# Reshaping a nanobody against an SCP2 domain

The target is the SCP2 sterol-binding domain-containing protein from an Actinomycetes bacterium.

Target sequence: MLLERAQAVTPDSVEAFFEELASRGHEPLLRKATGSARFDVGDGKRTERWSVTIDKGDIRVSRKNAAADCVVRADKASFERAVVGDLNLMAAVLRGEVVVEGDPRLLVVIQRLFPRPSGRRPRRKSSGSARKPK

Starting nanobody, numbered sequentially along its chain: QVQLQESGGGLVQPGGSLRLSCAASGRDFKFSFWSWFRQAPGKEREFVAVAFSITGDPFYADSVQGRFTVSRDDAKNTVYLQMNSLKPEDTAVYYCAINVFEQGGGFKPYWGQGTQVTVSS

Structure prediction before any mutation:
């Protein structure tokens, strides 16, 4: 029996997160924020690096290994949970599960880029009406 | 040998206020930041607030924003949590934590033993 995959190419959740962030381009909630963060995401043998620069709300993403004001180091499983809202990134750093180097004050700024794990599930699938945002 | 001592928990009516304190000793806390977590019965421990030492701009969980205020007194190595407009949902054991910069990598958390806050009529 063959395992079937949807032919729509779905990047892994880490790559999808950074691609969405790059396409966002500007975040009004960060209009007064300036700084840089590098995310080092590892799976035990390889580390992928993503550099994010915020300049008064303007967001740029790069795969370059650049120096940054704040470096966030996480294993891939933990980072995947954060990008889908199953792990609060701030709490994970405070617990020591995610390592931060450099200026930790940027964590407040960085956390605004992630989905909130508030558990807000306002719309169950109802039997008869699927609602899609437009 | 970092040691944390929480105090100020207790029983309070809905709408009331409490002030928690947490004093740290055993090290120089120059490059440290303080946080509060809480754990209600049957739930996972959740983030409440963090105070960074340099900016003074704290960050709060959405559920407590506008009602709780974290502050620190560096001369006393103490963090405070002022809790106003308390609700039954705030009932939990409250833990303070301090993240201390450690040689060899990043910030390491140290935890207090917790203090009970009960909001009930």

All structures and binding effects described here are predicted by computation, and none has been measured.

## Trial 1: Phe52Trp/Thr55Ser

In the binder's CDR2, Phe52 lies against target Met90, Pro104, Arg105 and Val108, while Thr55 grazes Arg105. Enlarging the ring and trimming the threonine is predicted to impair binding severely. No reliable binding mode emerges, perhaps because the indole is too bulky here. The starting design remains the parent sequence, on which the next trial builds.

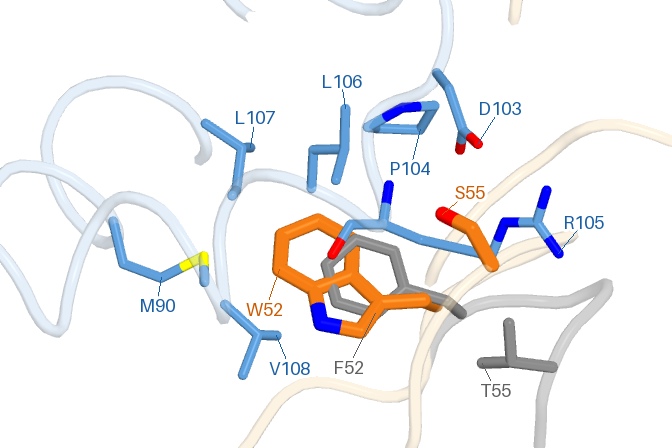
Phe52Trp/Thr55Ser overlaid on the parent's pose near target Met90, Pro104, Arg105 and Val108, with old side chains gray, new ones orange and target residues blue. These views use one predicted model apiece and draw its polar contacts as dashes; a bond that most other predictions lack is treated as absent in the text.

## Trial 2: Phe33Ser/Pro109Ala

Phe33 in CDR1 touches target Leu94 and Pro104, and Pro109 in CDR3 meets target Arg95 and Gly96. With both made smaller, the variant is expected to be a much weaker binder and is dropped. It cannot be placed with confidence. Lost nonpolar surface at either site could be responsible.

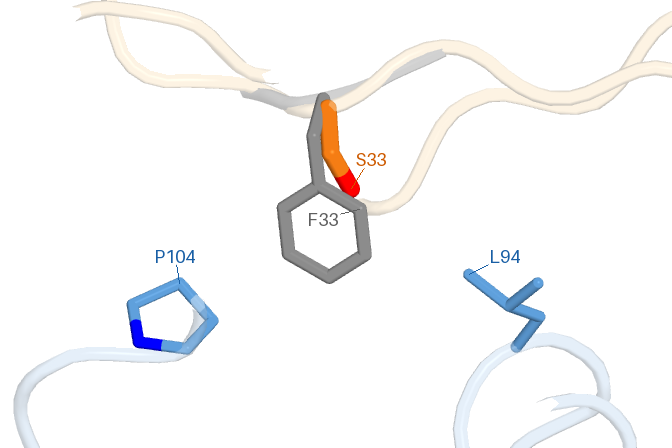
Phe33Ser overlaid on the parent's pose beside target Leu94 and Pro104.

## Trial 3: Ile54Tyr/Asn99Trp

Ile54 in CDR2 rests on target Arg105. Asn99 in CDR3 sits against target Leu94 and hydrogen-bonds to its backbone. Aromatics at both positions are expected to reduce affinity sharply, so the parent sequence stays. The new contacts are uncertain, but tryptophan may not fit where the small amide reaches the backbone.

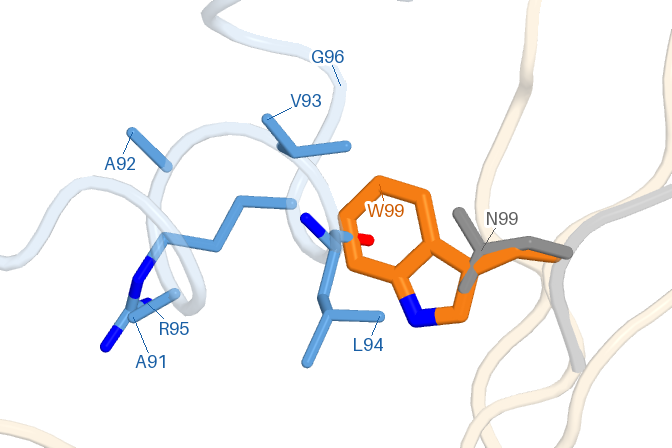
Asn99Trp overlaid on the parent's pose along target Ala91 to Gly96.

## Trial 4: Phe33Tyr/Phe59Leu

Binder Phe33, over target Leu94 and Pro104, gains a hydroxyl, while CDR2's Phe59, against target Val108 and Gln111, becomes leucine. The pair is far inferior by the score and is discarded. No dependable pose results. Burying a hydroxyl among nonpolar groups could be costly, though this trial alone cannot separate the swaps.

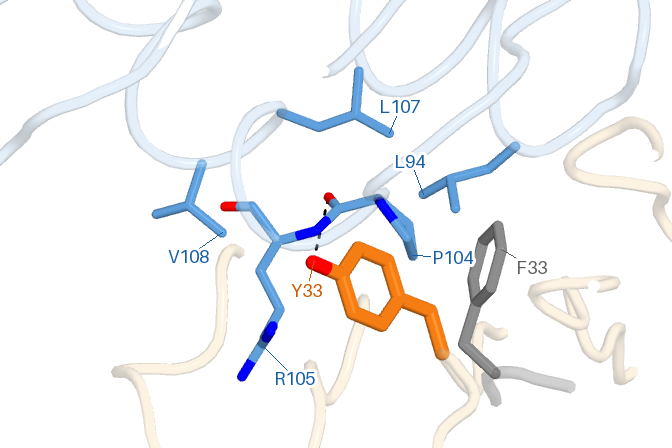
Phe33Tyr with target Leu94, Pro104 and Val108.

## Trial 5: Phe33Trp/Phe59Leu

Tryptophan now replaces binder Phe33 beside target Leu94 and Pro104, and leucine again replaces Phe59 beside target Val108 and Gln111. This combination is predicted to improve binding and becomes the parent sequence.

Trp33 spans target Met90, Leu94, Pro104 and Val108, and Leu59 also meets Met90. The binder shifts: its Phe47 gains target Ala91, its Ser35 leaves Leu94, and its Phe52 leaves Pro104 and Arg105. Only position 33 differs from trial 4, so tryptophan accounts for the gap between them, probably by covering more of the hydrophobic patch. Leu59's own contribution is unknown.

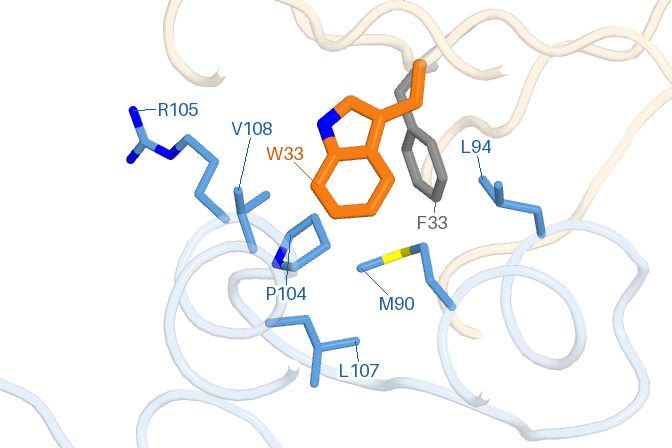
Phe33Trp with target Met90, Leu94, Pro104 and Val108.

## Trial 6: Phe52Arg/Gly56Ala

Binder Phe52 now contacts target Met90 and Val108, whereas its CDR2 neighbor Gly56 has no lasting partner. These swaps are expected to reduce affinity greatly and are not kept. The variant finds no convincing placement, plausibly because arginine brings a charge onto a nonpolar surface.

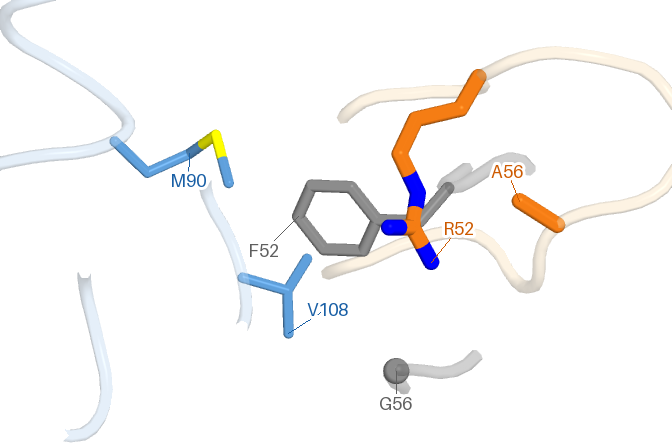
Phe52Arg/Gly56Ala near target Met90 and Val108.

## Trial 7: Gly56Tyr/Leu59Pro

In CDR2, Gly56 makes no steady contact and Leu59 leans on target Met90. The variant is expected to be a weaker binder, and the parent sequence stands. Tyr56 reaches target Val108 and Val109, but Pro59 only brushes target Gln111, and binder Phe107 loses target Val100. The added packing apparently fails to repay these losses, and proline may also strain the backbone.

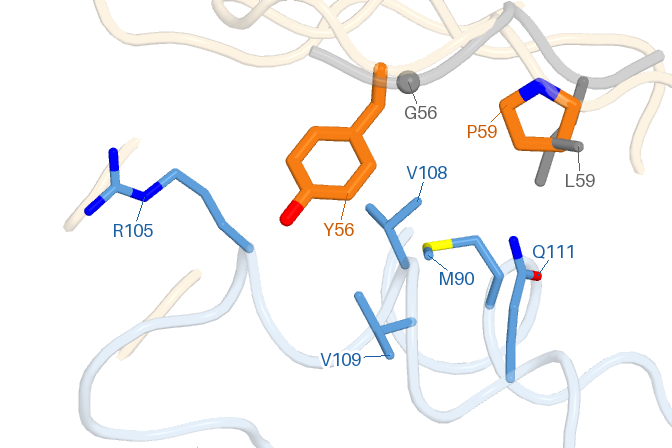
Gly56Tyr/Leu59Pro with target Met90, Val108, Val109 and Gln111.

## Trial 8: Phe52Ala/Pro109Met

The binder gives up the Phe52 ring covering target Met90 and Val108, along with the Pro109 ring beside target Arg95 and Gly96. The change is predicted to impair binding heavily and is set aside. With no trustworthy pose, a cavity at 52 and a looser CDR3 both remain possible causes.

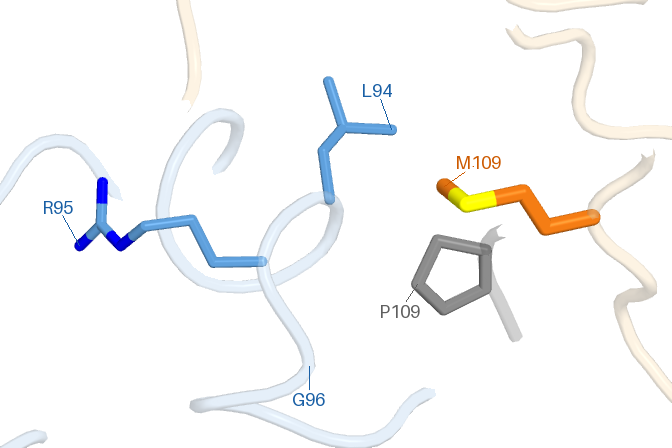
Pro109Met beside target Leu94, Arg95 and Gly96.

## Trial 9: Leu59Phe/Asn99Lys

Binder Leu59, on target Met90, reverts to phenylalanine, and lysine replaces Asn99, the hydrogen-bond partner of target Leu94. By the score the result is far inferior, leaving the parent sequence in place. Its binding mode is unresolved. A long, charged lysine probably substitutes poorly for a compact, neutral amide.

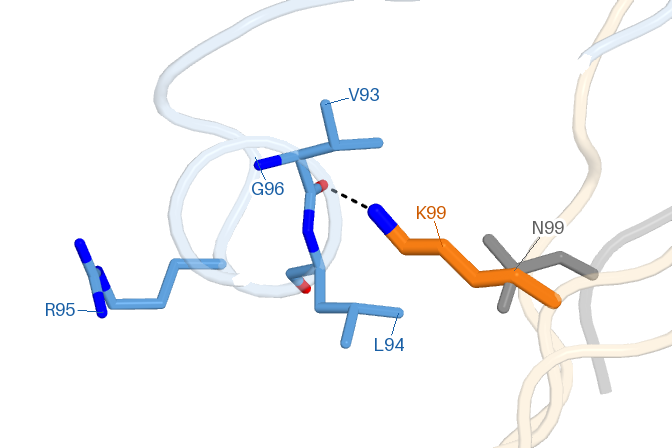
Asn99Lys near target Val93, Leu94, Arg95 and Gly96.

## Trial 10: Leu59Gln/Asn99Asp

The same binder positions, facing target Met90 and Leu94, now receive glutamine and aspartate. A much weaker binder is expected, and neither swap is retained. The complex is too uncertain to assign contacts. Aspartate matches asparagine's size but cannot donate a hydrogen bond to a backbone carbonyl, while glutamine may be too polar beside Met90.

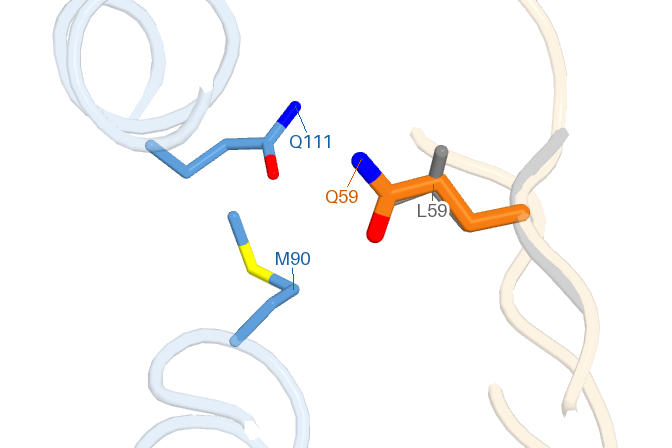
Leu59Gln overlaid on the parent's pose near target Met90 and Gln111.

## Trial 11: Gly106Pro

Gly106 in CDR3 skims Val100 and Glu101 on a target strand. This single swap is expected to enhance affinity and joins the parent sequence. Pro106 makes only light contact with those residues and target Val99, but binder Phe107 gains target Val93. Proline restricts backbone motion, so it may hold the loop in a shape that presents its neighbor well.

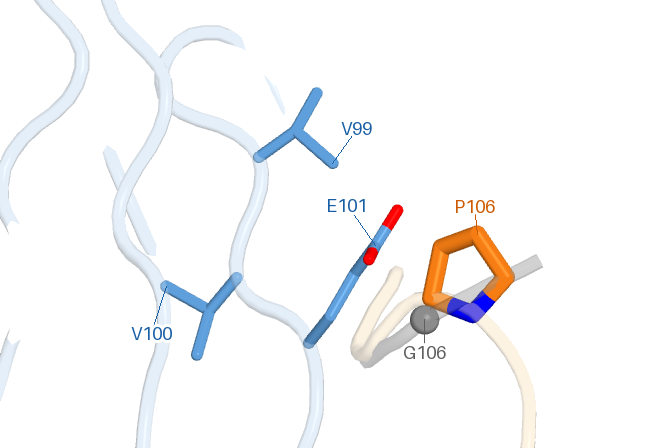
Gly106Pro alongside target Val99, Val100 and Glu101.

## Trial 12: Thr55Leu/Asn99Tyr

Binder Thr55 just reaches target Val108, and Asn99 still bonds to the backbone of target Leu94. Enlarging both is predicted to impair binding greatly, so they stay as they were.

Leu55 only grazes target Val108 and Val109, and Tyr99 keeps the hydrogen bond and packing at target Leu94. The pose shifts, however: binder Phe37 loses target Arg95, and binder Pro109 loses both Leu94 and Arg95. The larger ring may preserve one bond while prying its surroundings apart.

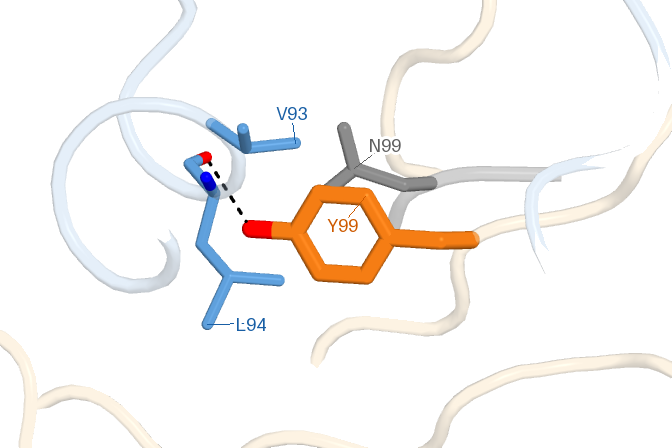
Asn99Tyr next to target Val93 and Leu94.

## Trial 13: Thr55Glu/Phe101Tyr

Binder Thr55, at the edge of target Val108, becomes acidic, and CDR3's Phe101, on target Pro104, gains a hydroxyl. Superior by the score, this variant becomes the parent sequence. Glu55 lies against target Arg105 and Val108, and Tyr101 extends across target Gly102, Asp103 and Pro104. Glutamate may complement the arginine's charge, although no salt bridge is modelled, and tyrosine may suit the polar loop. Either swap could supply the gain.

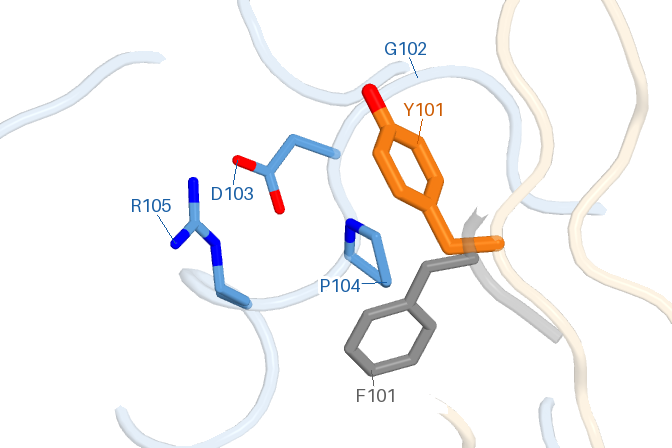
Phe101Tyr with target Gly102, Asp103, Pro104 and Arg105.

## Trial 14: Trp33His

Binder Trp33 bridges target Met90, Leu94, Pro104 and Val108. Histidine here is expected to reduce affinity steeply and is rejected. This swap alone leaves the binder without a reliable pose, suggesting that a smaller, more polar ring cannot cover the hydrophobic patch.

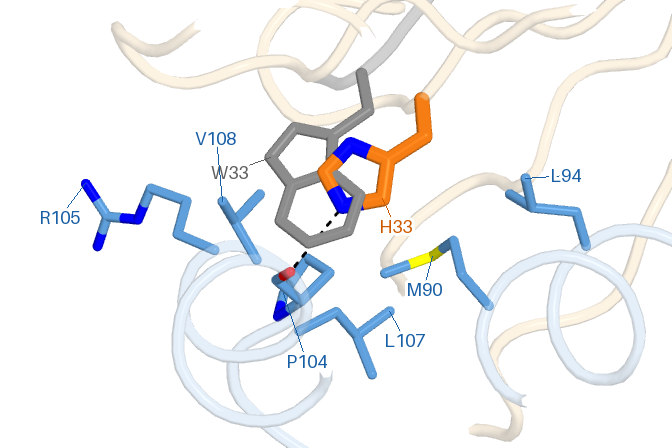
Trp33His among target Met90, Leu94, Pro104 and Val108.

## Trial 15: Pro109Gln

Binder Pro109 nestles against target Leu94, Arg95 and Gly96. The glutamine variant is expected to be a far weaker binder and is not adopted.

Gln109 trades that packing for a hydrogen bond to target Leu94's backbone, while binder Asn99 loses its own. Binder Ser35 regains Leu94, but Trp33 loses it, and Glu55 parts from target Val108. The new amide seems to displace an existing bond while unsettling nearby packing.

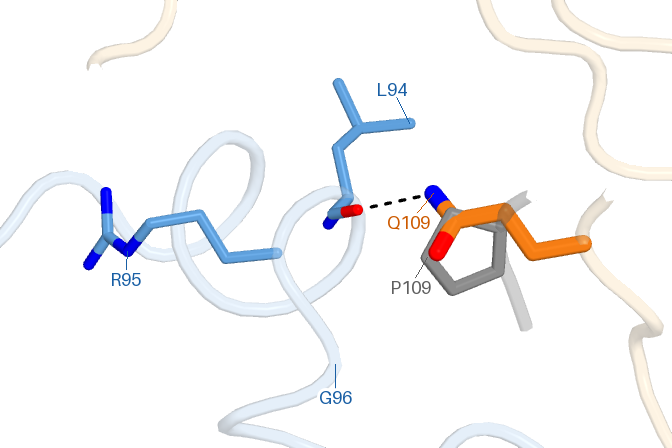
Pro109Gln beside target Leu94, Arg95 and Gly96.

## What the target wants from a binder

The best design comes from trial 13 and carries Phe33Trp/Thr55Glu/Phe59Leu/Phe101Tyr/Gly106Pro. Its interface is confidently modelled, and it is expected to be a much stronger binder than the starting nanobody.

Final sequence: QVQLQESGGGLVQPGGSLRLSCAASGRDFKFSWWSWFRQAPGKEREFVAVAFSIEGDPLYADSVQGRFTVSRDDAKNTVYLQMNSLKPEDTAVYYCAINVYEQGGPFKPYWGQGTQVTVSS

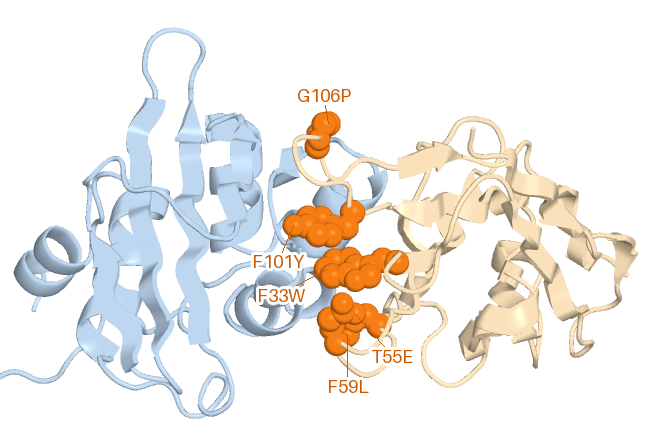
The final complex, with the target pale blue, the binder pale orange and side chains that differ from the start as orange spheres.

The predictions favor broad nonpolar coverage of the target's helical residues Met90, Leu94, Pro104 and Val108, with tryptophan at binder position 33 and phenylalanine at 52. Binder Phe37, Phe47 and Val50 help surround target Leu94, Trp111 rests on target Arg95, and Asp62 forms a salt bridge with target Arg116, although no trial varies these five.

In CDR3, they favor a small neutral amide at 99 for target Leu94's backbone, with prolines at 106 and 109. Between the prolines, Phe107 pairs backbone to backbone with target Val100. Polar additions are accommodated where the target is also polar: Glu55 near target Arg105, and Tyr101 near target Asp103.

They disfavor smaller or more polar residues at binder position 33, and trading Pro109's packing for a hydrogen bond. Every variant replacing Phe52 or Asn99 also fares much worse, so both are best retained, with the caution that those swaps always come paired with another.